The binder in this run covered a patch of a gammaproteobacterial Rap1a immunity protein where largely hydrophobic helices are bordered by loops bearing charged side chains. All the structures and binding changes described here were predicted by computation, not observed in experiments.

The target sequence: MRTALLLISLFFWSVGVDAQERPQVWDYGVKECRSFLAAFDGWESGVESGIAEYLRYRGWLSGLVTGLSLATDMDVLQGVEPDGALRRIRIYCDERPDDDYFTAVMNLMKQLNPPEN

The starting design, a helical minibinder of 79 residues: DEELRRAKLRLGVAVAKQAEKDMEELEAGGVGDEERKLMEFTIFVARLFARSFARKNGYSSKEEFRELKRLMREAVAAQ

This is the structural model for those sequences.
Amino acid sequence: MRTALLLISLFFWSVGVDAQERPQVWDYGVKECRSFLAAFDGWESGVESGIAEYLRYRGWLSGLVTGLSLATDMDVLQGVEPDGALRRIRIYCDERPDDDYFTAVMNLMKQLNPPEN
Amino acid sequence: DEELRRAKLRLGVAVAKQAEKDMEELEAGGVGDEERKLMEFTIFVARLFARSFARKNGYSSKEEFRELKRLMREAVAAQ
Repeated sequence: MRTALLLISLFFWSVGVDAQERPQVWDYGVKECRSFLAAFDGWESGVESGIAEYLRYRGWLSGLVTGLSLATDMDVLQGVEPDGALRRIRIYCDERPDDDYFTAVMNLMKQLNPPEN
Repeated sequence: DEELRRAKLRLGVAVAKQAEKDMEELEAGGVGDEERKLMEFTIFVARLFARSFARKNGYSSKEEFRELKRLMREAVAAQ
């Protein structure tokens, strides 16, 4: 109990305190939604370069979800499969092509885990 | 064990209280767009952790889950 509380407190304290270094979004998370949409269209059309790029977006999502689910000890996608998640992210990105992919993923997770009443 | 259950509830409240304090700092301003995005994500994760922790420790009934939410709101209001 004390160990879990201390770890949680240290985590929040580190994020909210003077930053010698701050967490950053990496890799495919910083790409724009418009780049994701291009990969998604290429994947749907069966173009090899689009399929490869789509799988990189899916891999990034899966890695983030795995890490967050382990950290929170819950399935942050609430049972939605990765390809289904990417279809939902596509809908978000169609409306906001200038947002980054990380923001689209965060929006999906918020939708799947709404505030409790 | 009731003592263990109360200790776990207090942990969930502590996490929720810190998340709300971080939200107040975000709303106070002076935070760039990138920093704001990361702070919002951190607060979201913290809220998921608190929810998961409460549920795993016997707060599956609506009554007990509402009690946890009430305690979280009171902890925020007492800042």

The start had no reliable pose on the target, so its contacts were unknown. The first design combined V15T in the binder's first helix with F41L in its second. With these introduced, predicted binding stayed about the same, and the start remained the running best. Leu41 lay against target Trp26, Leu68, Phe102 and Met106, while Thr15 grazed target Phe12, without evident benefit.

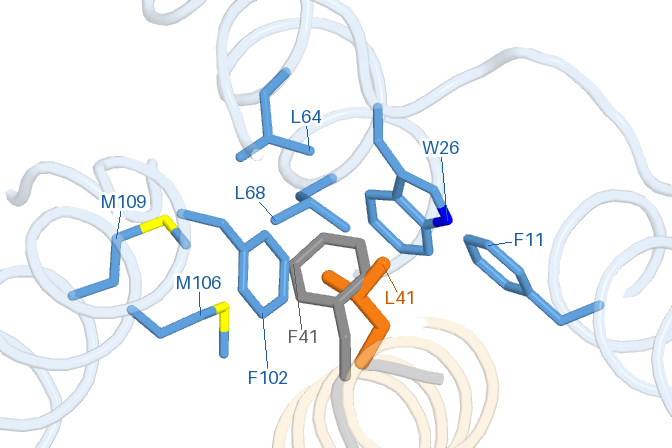
F41L near target Trp26, Leu68, Phe102 and Met106, with the old side chain gray, the new one orange and target residues blue. Throughout, dashed lines are the polar contacts of just the one model drawn; some don't hold up in repeat predictions, and the text doesn't count them.

Next, L38V shortened a hydrophobic side chain in the second helix. Edited this way, the binder was expected to bind about as strongly. Its pose remained uncertain, and the substitution was dropped.

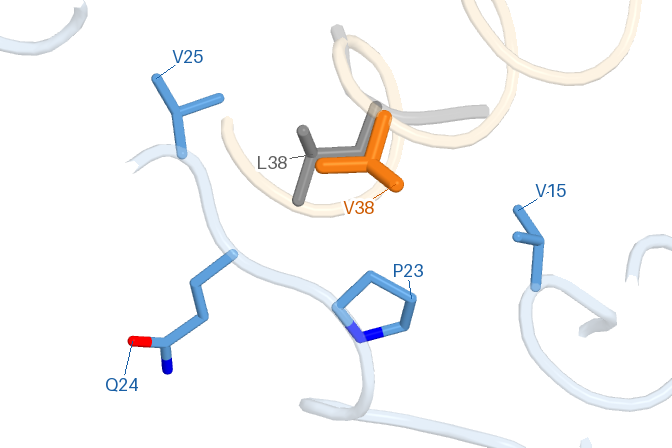
L38V near target Pro23, Gln24 and Val25.

V45Q and R51K followed, both in the same helix. The model estimated that they diminished binding. Without a dependable pose, no contact could explain the decline.

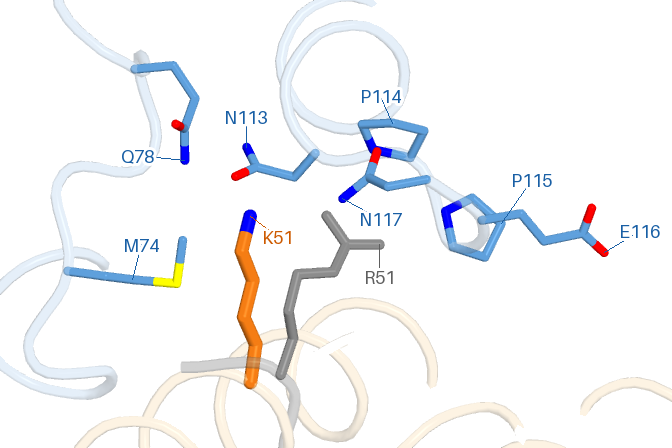
R51K near target Met74, Pro114 and Glu116.

Another design paired L38V with K17T in the first helix. Predicted binding went up, making this the running best. Val38 now rested on target Pro23, while Thr17 made no persistent contact. Since L38V alone had been neutral, the gain presumably needed K17T, by itself or in combination.

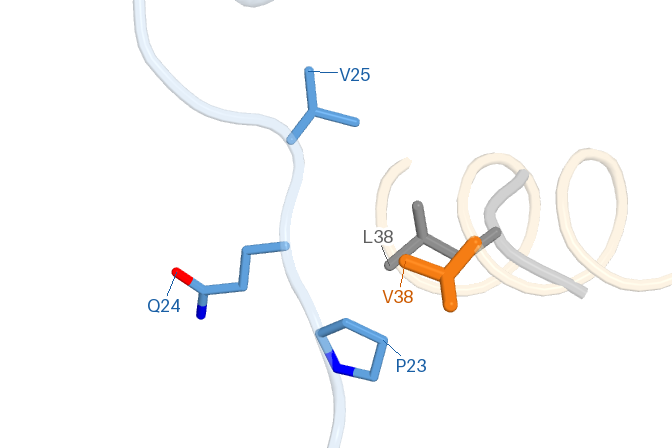
L38V near target Pro23, Gln24 and Val25.

F44I came together with R66L. Binder Phe44 had lain across target Met106, Met109, Lys110 and Asn113, and Arg66, in the third helix, had hydrogen-bonded to the backbone of target Asn117. After these substitutions, computed affinity was far lower and the pose became unreliable. Isoleucine may not span the surface a ring covers, and leucine's side chain cannot hydrogen-bond, so either could have been responsible.

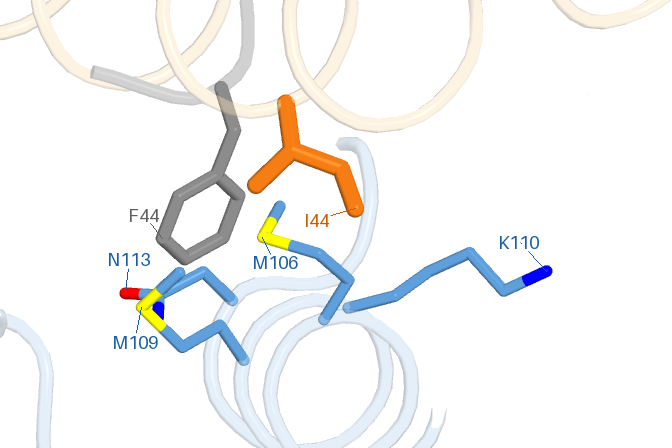
F44I near target Met106, Met109, Lys110 and Asn113.

E25A replaced a first-helix glutamate that had no lasting target contact. With it introduced, predicted binding improved greatly, and this became the running best. Ala25 made no contact either, but binder Lys8 gained a hydrogen bond to the target's Leu70 backbone and a salt bridge to Asp73, and binder Gln18 reached target Arg22. Meanwhile, binder Val38, Leu48 and Arg55 lost contacts with target Pro23, Met74 and Glu116, respectively. The effect seemed indirect, perhaps because alanine favors a helix and helped this one settle.

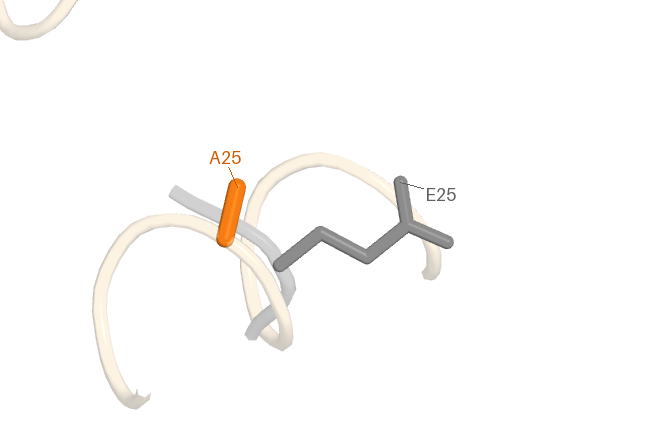
E25A, with the old binder laid onto the new pose and no target residue close enough to draw.

M39K put a charge in the second helix, where methionine had brushed target Arg22. So edited, the binder was predicted to bind far less strongly. Lys39 found no stable partner, the pose shifted, and binder Lys8 and Gln18 lost their new contacts. Repulsion from the arginine was conceivable, though nothing established it.

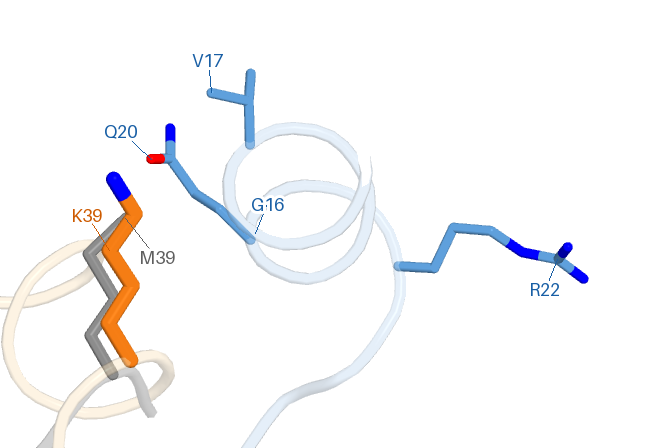
M39K near target Val17, Gln20 and Arg22.

M39K was then combined with R51K. Binder Arg51 had touched target Met74, hydrogen-bonded to the Pro114 backbone and formed a salt bridge with Glu116. The model estimated little change from the running best, which stayed in place. Lys51 kept all but the salt bridge, and binder Lys8 held on. Target Arg22 traded binder Gln18, Asp22 and Thr42 for a salt bridge with Glu35. Lys39 was thus tolerable in this setting, although the contacts did not reveal how R51K compensated.

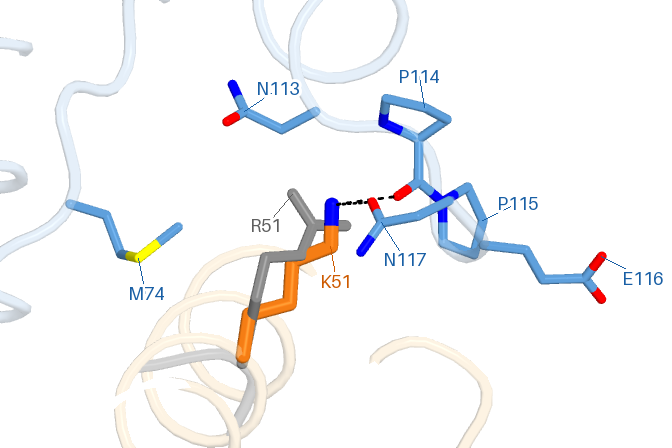
R51K near target Met74, Pro114 and Glu116.

K21I altered a first-helix lysine with no sustained target contact. Predicted binding fell far below the running best. Ile21 made no contact either, yet binder Lys8 and Gln18 let go. The β-branched isoleucine might have unsettled the helix that carries them.

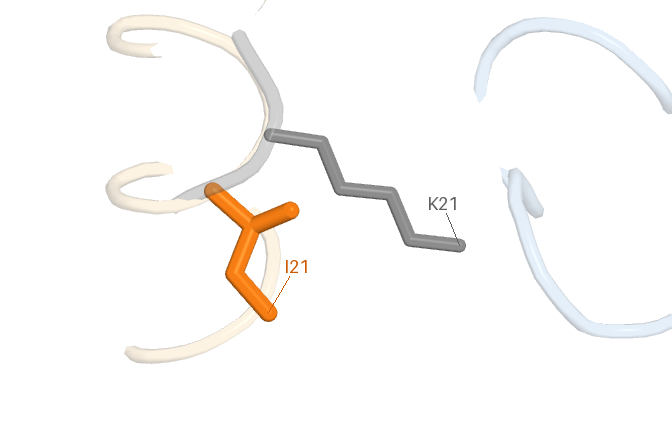
K21I, with the old binder laid onto the new pose and no target residue close enough to draw.

K69A removed a third-helix lysine that also lacked a regular target partner. Afterward, computed affinity was about the same, and the substitution was not kept. Ala69 stayed clear of the target, and binder Gln18 left target Arg22, suggesting that this contact mattered little.

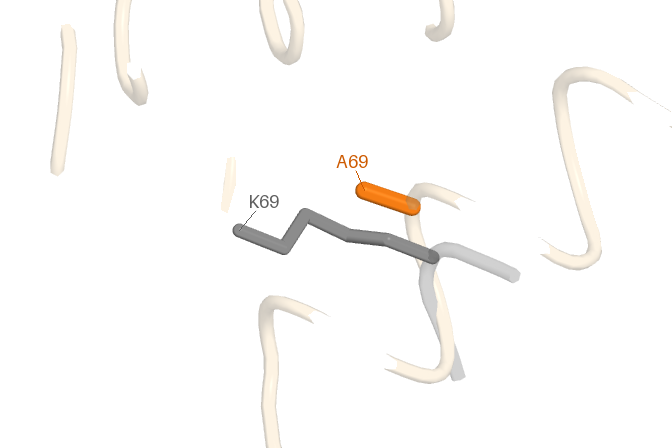
K69A, with no target residue close enough to draw.

E63A changed a binder loop residue that had not engaged the target consistently. With it in place, predicted binding held roughly level, so the running best stood. Ala63 only skimmed target Glu116, probably too lightly to matter.

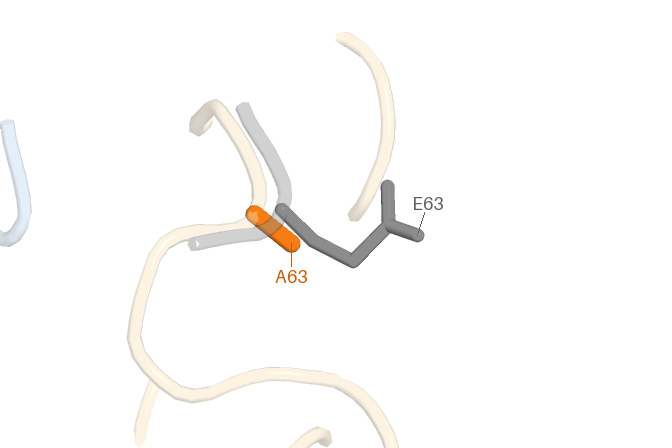
E63A, with no target residue close enough to draw.

R51T shortened the binder arginine that reached target Met74, Pro114 and Glu116. This design was expected to bind about as strongly and was not adopted. Thr51 retained only the Met74 contact, so the hydrogen bond and salt bridge appeared dispensable, perhaps because water competes well for them. In hindsight, V45Q looked the likelier cause of the earlier decline with R51K, though that was in a different background.

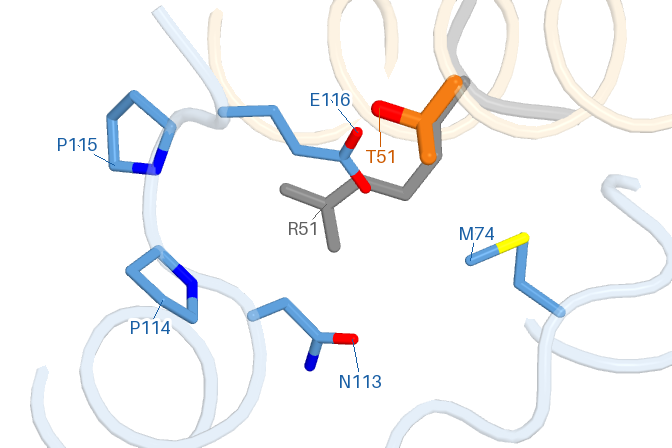
R51T near target Met74, Pro114 and Glu116.

F49Q replaced a second-helix ring that had rested on target Ala71 and Thr72. The model estimated that it diminished binding greatly. Gln49 still touched Thr72 and hydrogen-bonded to the Ala71 backbone, but the pose moved and binder Lys8 and Gln18 disengaged. A polar bond was apparently a poor exchange for the ring's hydrophobic bulk.

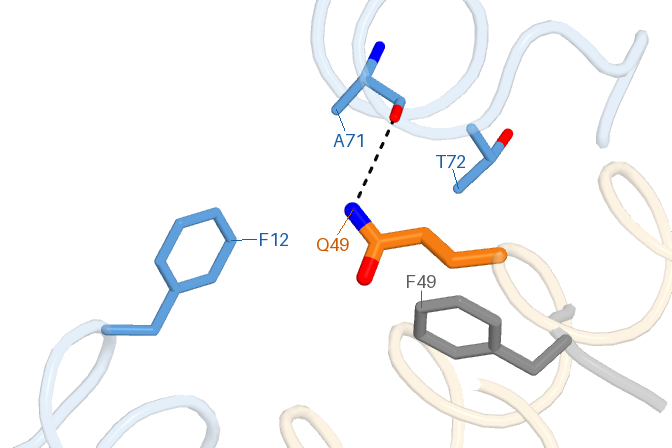
F49Q near target Phe12, Ala71 and Thr72, with the old binder laid onto the new pose.

S52G was paired with S61N. Binder Ser52, in the second helix, had hydrogen-bonded to the target's Thr72 backbone and touched Met74, while Ser61, in a loop, had grazed target Glu116. Predicted binding dropped far below the running best. Gly52 scarcely reached its former partners, Asn61 had none, and binder Lys8 and Gln18 again came away. Glycine, which lacks the hydroxyl and destabilizes helices, was the likelier culprit, but it was not tested alone.

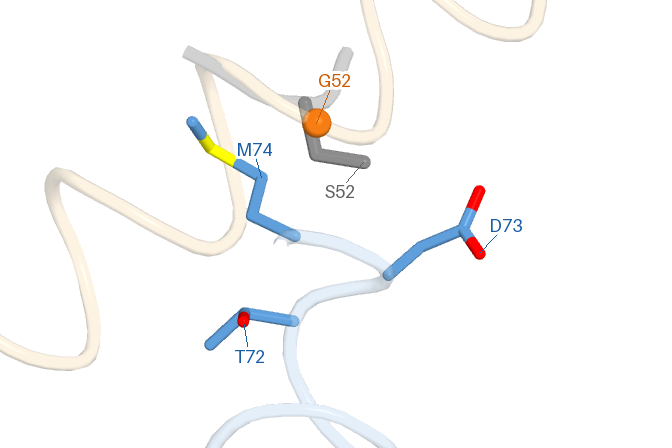
S52G near target Thr72, Asp73 and Met74.

D22A accompanied F41Y. Binder Asp22 had formed a salt bridge with target Arg22, and Phe41 had nestled among target Leu64, Leu68, Phe102 and Met106. After these substitutions, computed affinity was lower. The salt bridge vanished, Tyr41 missed Leu64, and binder Lys37 stopped packing against target Asp100 and Phe102. Either the missing charge or a hydroxyl in a hydrophobic pocket could have been the cause.

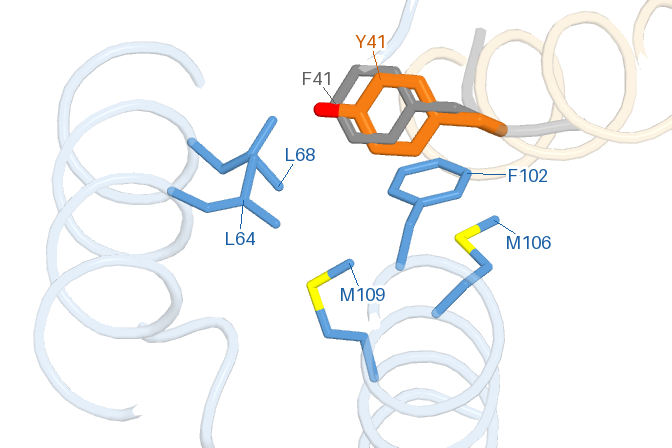
F41Y near target Leu64, Leu68, Phe102 and Met106.

D22Y and V38E replaced that same aspartate and a valine lightly touching target Arg22 and Pro23. With both introduced, predicted binding weakened. Glu38 took over the salt bridge to Arg22, which Tyr22 only brushed, but binder Thr42 lost its hydrogen bond to that arginine and Phe41 slipped off target Leu64. Moving the negative charge may have disturbed these neighbors, though the two substitutions were not separated.

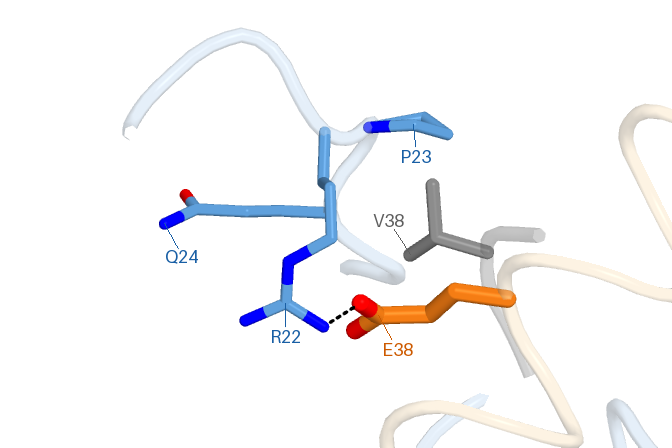
V38E near target Arg22, Pro23 and Gln24.

The best design overall carried K17T, E25A and L38V, and had a well-defined pose and far stronger predicted binding than the start.

Its sequence: DEELRRAKLRLGVAVATQAEKDMEALEAGGVGDEERKVMEFTIFVARLFARSFARKNGYSSKEEFRELKRLMREAVAAQ

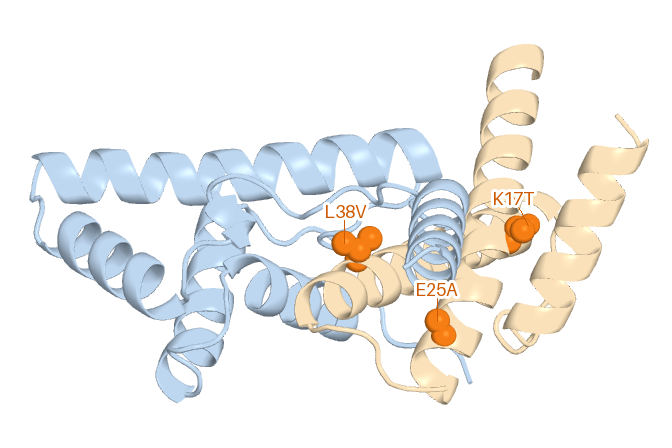
The final complex, with the target pale blue, the binder pale orange and side chains differing from the start as orange spheres.

The predictions favored a hydrophobic face on the binder's second helix: Phe41 against target Leu64, Leu68, Phe102 and Met106, Phe44 across Met106 and Met109, Val45 on Leu68, Leu48 on Thr72, and Phe49 on Ala71 and Thr72. Of these, only Phe49 was tested alone, and it argued against a polar replacement.

Around that face, the favored design offered complementary polar groups: lysines at 8 and 56 for target Asp73, Lys37 for target Asp100, Ser52 for the target's Thr72 backbone, and Asp22 and Thr42 for target Arg22. The Lys8 contacts appeared with the large predicted gain and disappeared in every large loss thereafter, although Lys8 itself was never substituted. Binder positions 51, 63 and 69 tolerated smaller, uncharged residues.

Away from the interface, the predictions favored alanine at binder position 25 and retaining Lys21. They argued against M39K on its own and, less directly, against glycine at 52, glutamine at 45, a smaller side chain at 44 and giving up Asp22.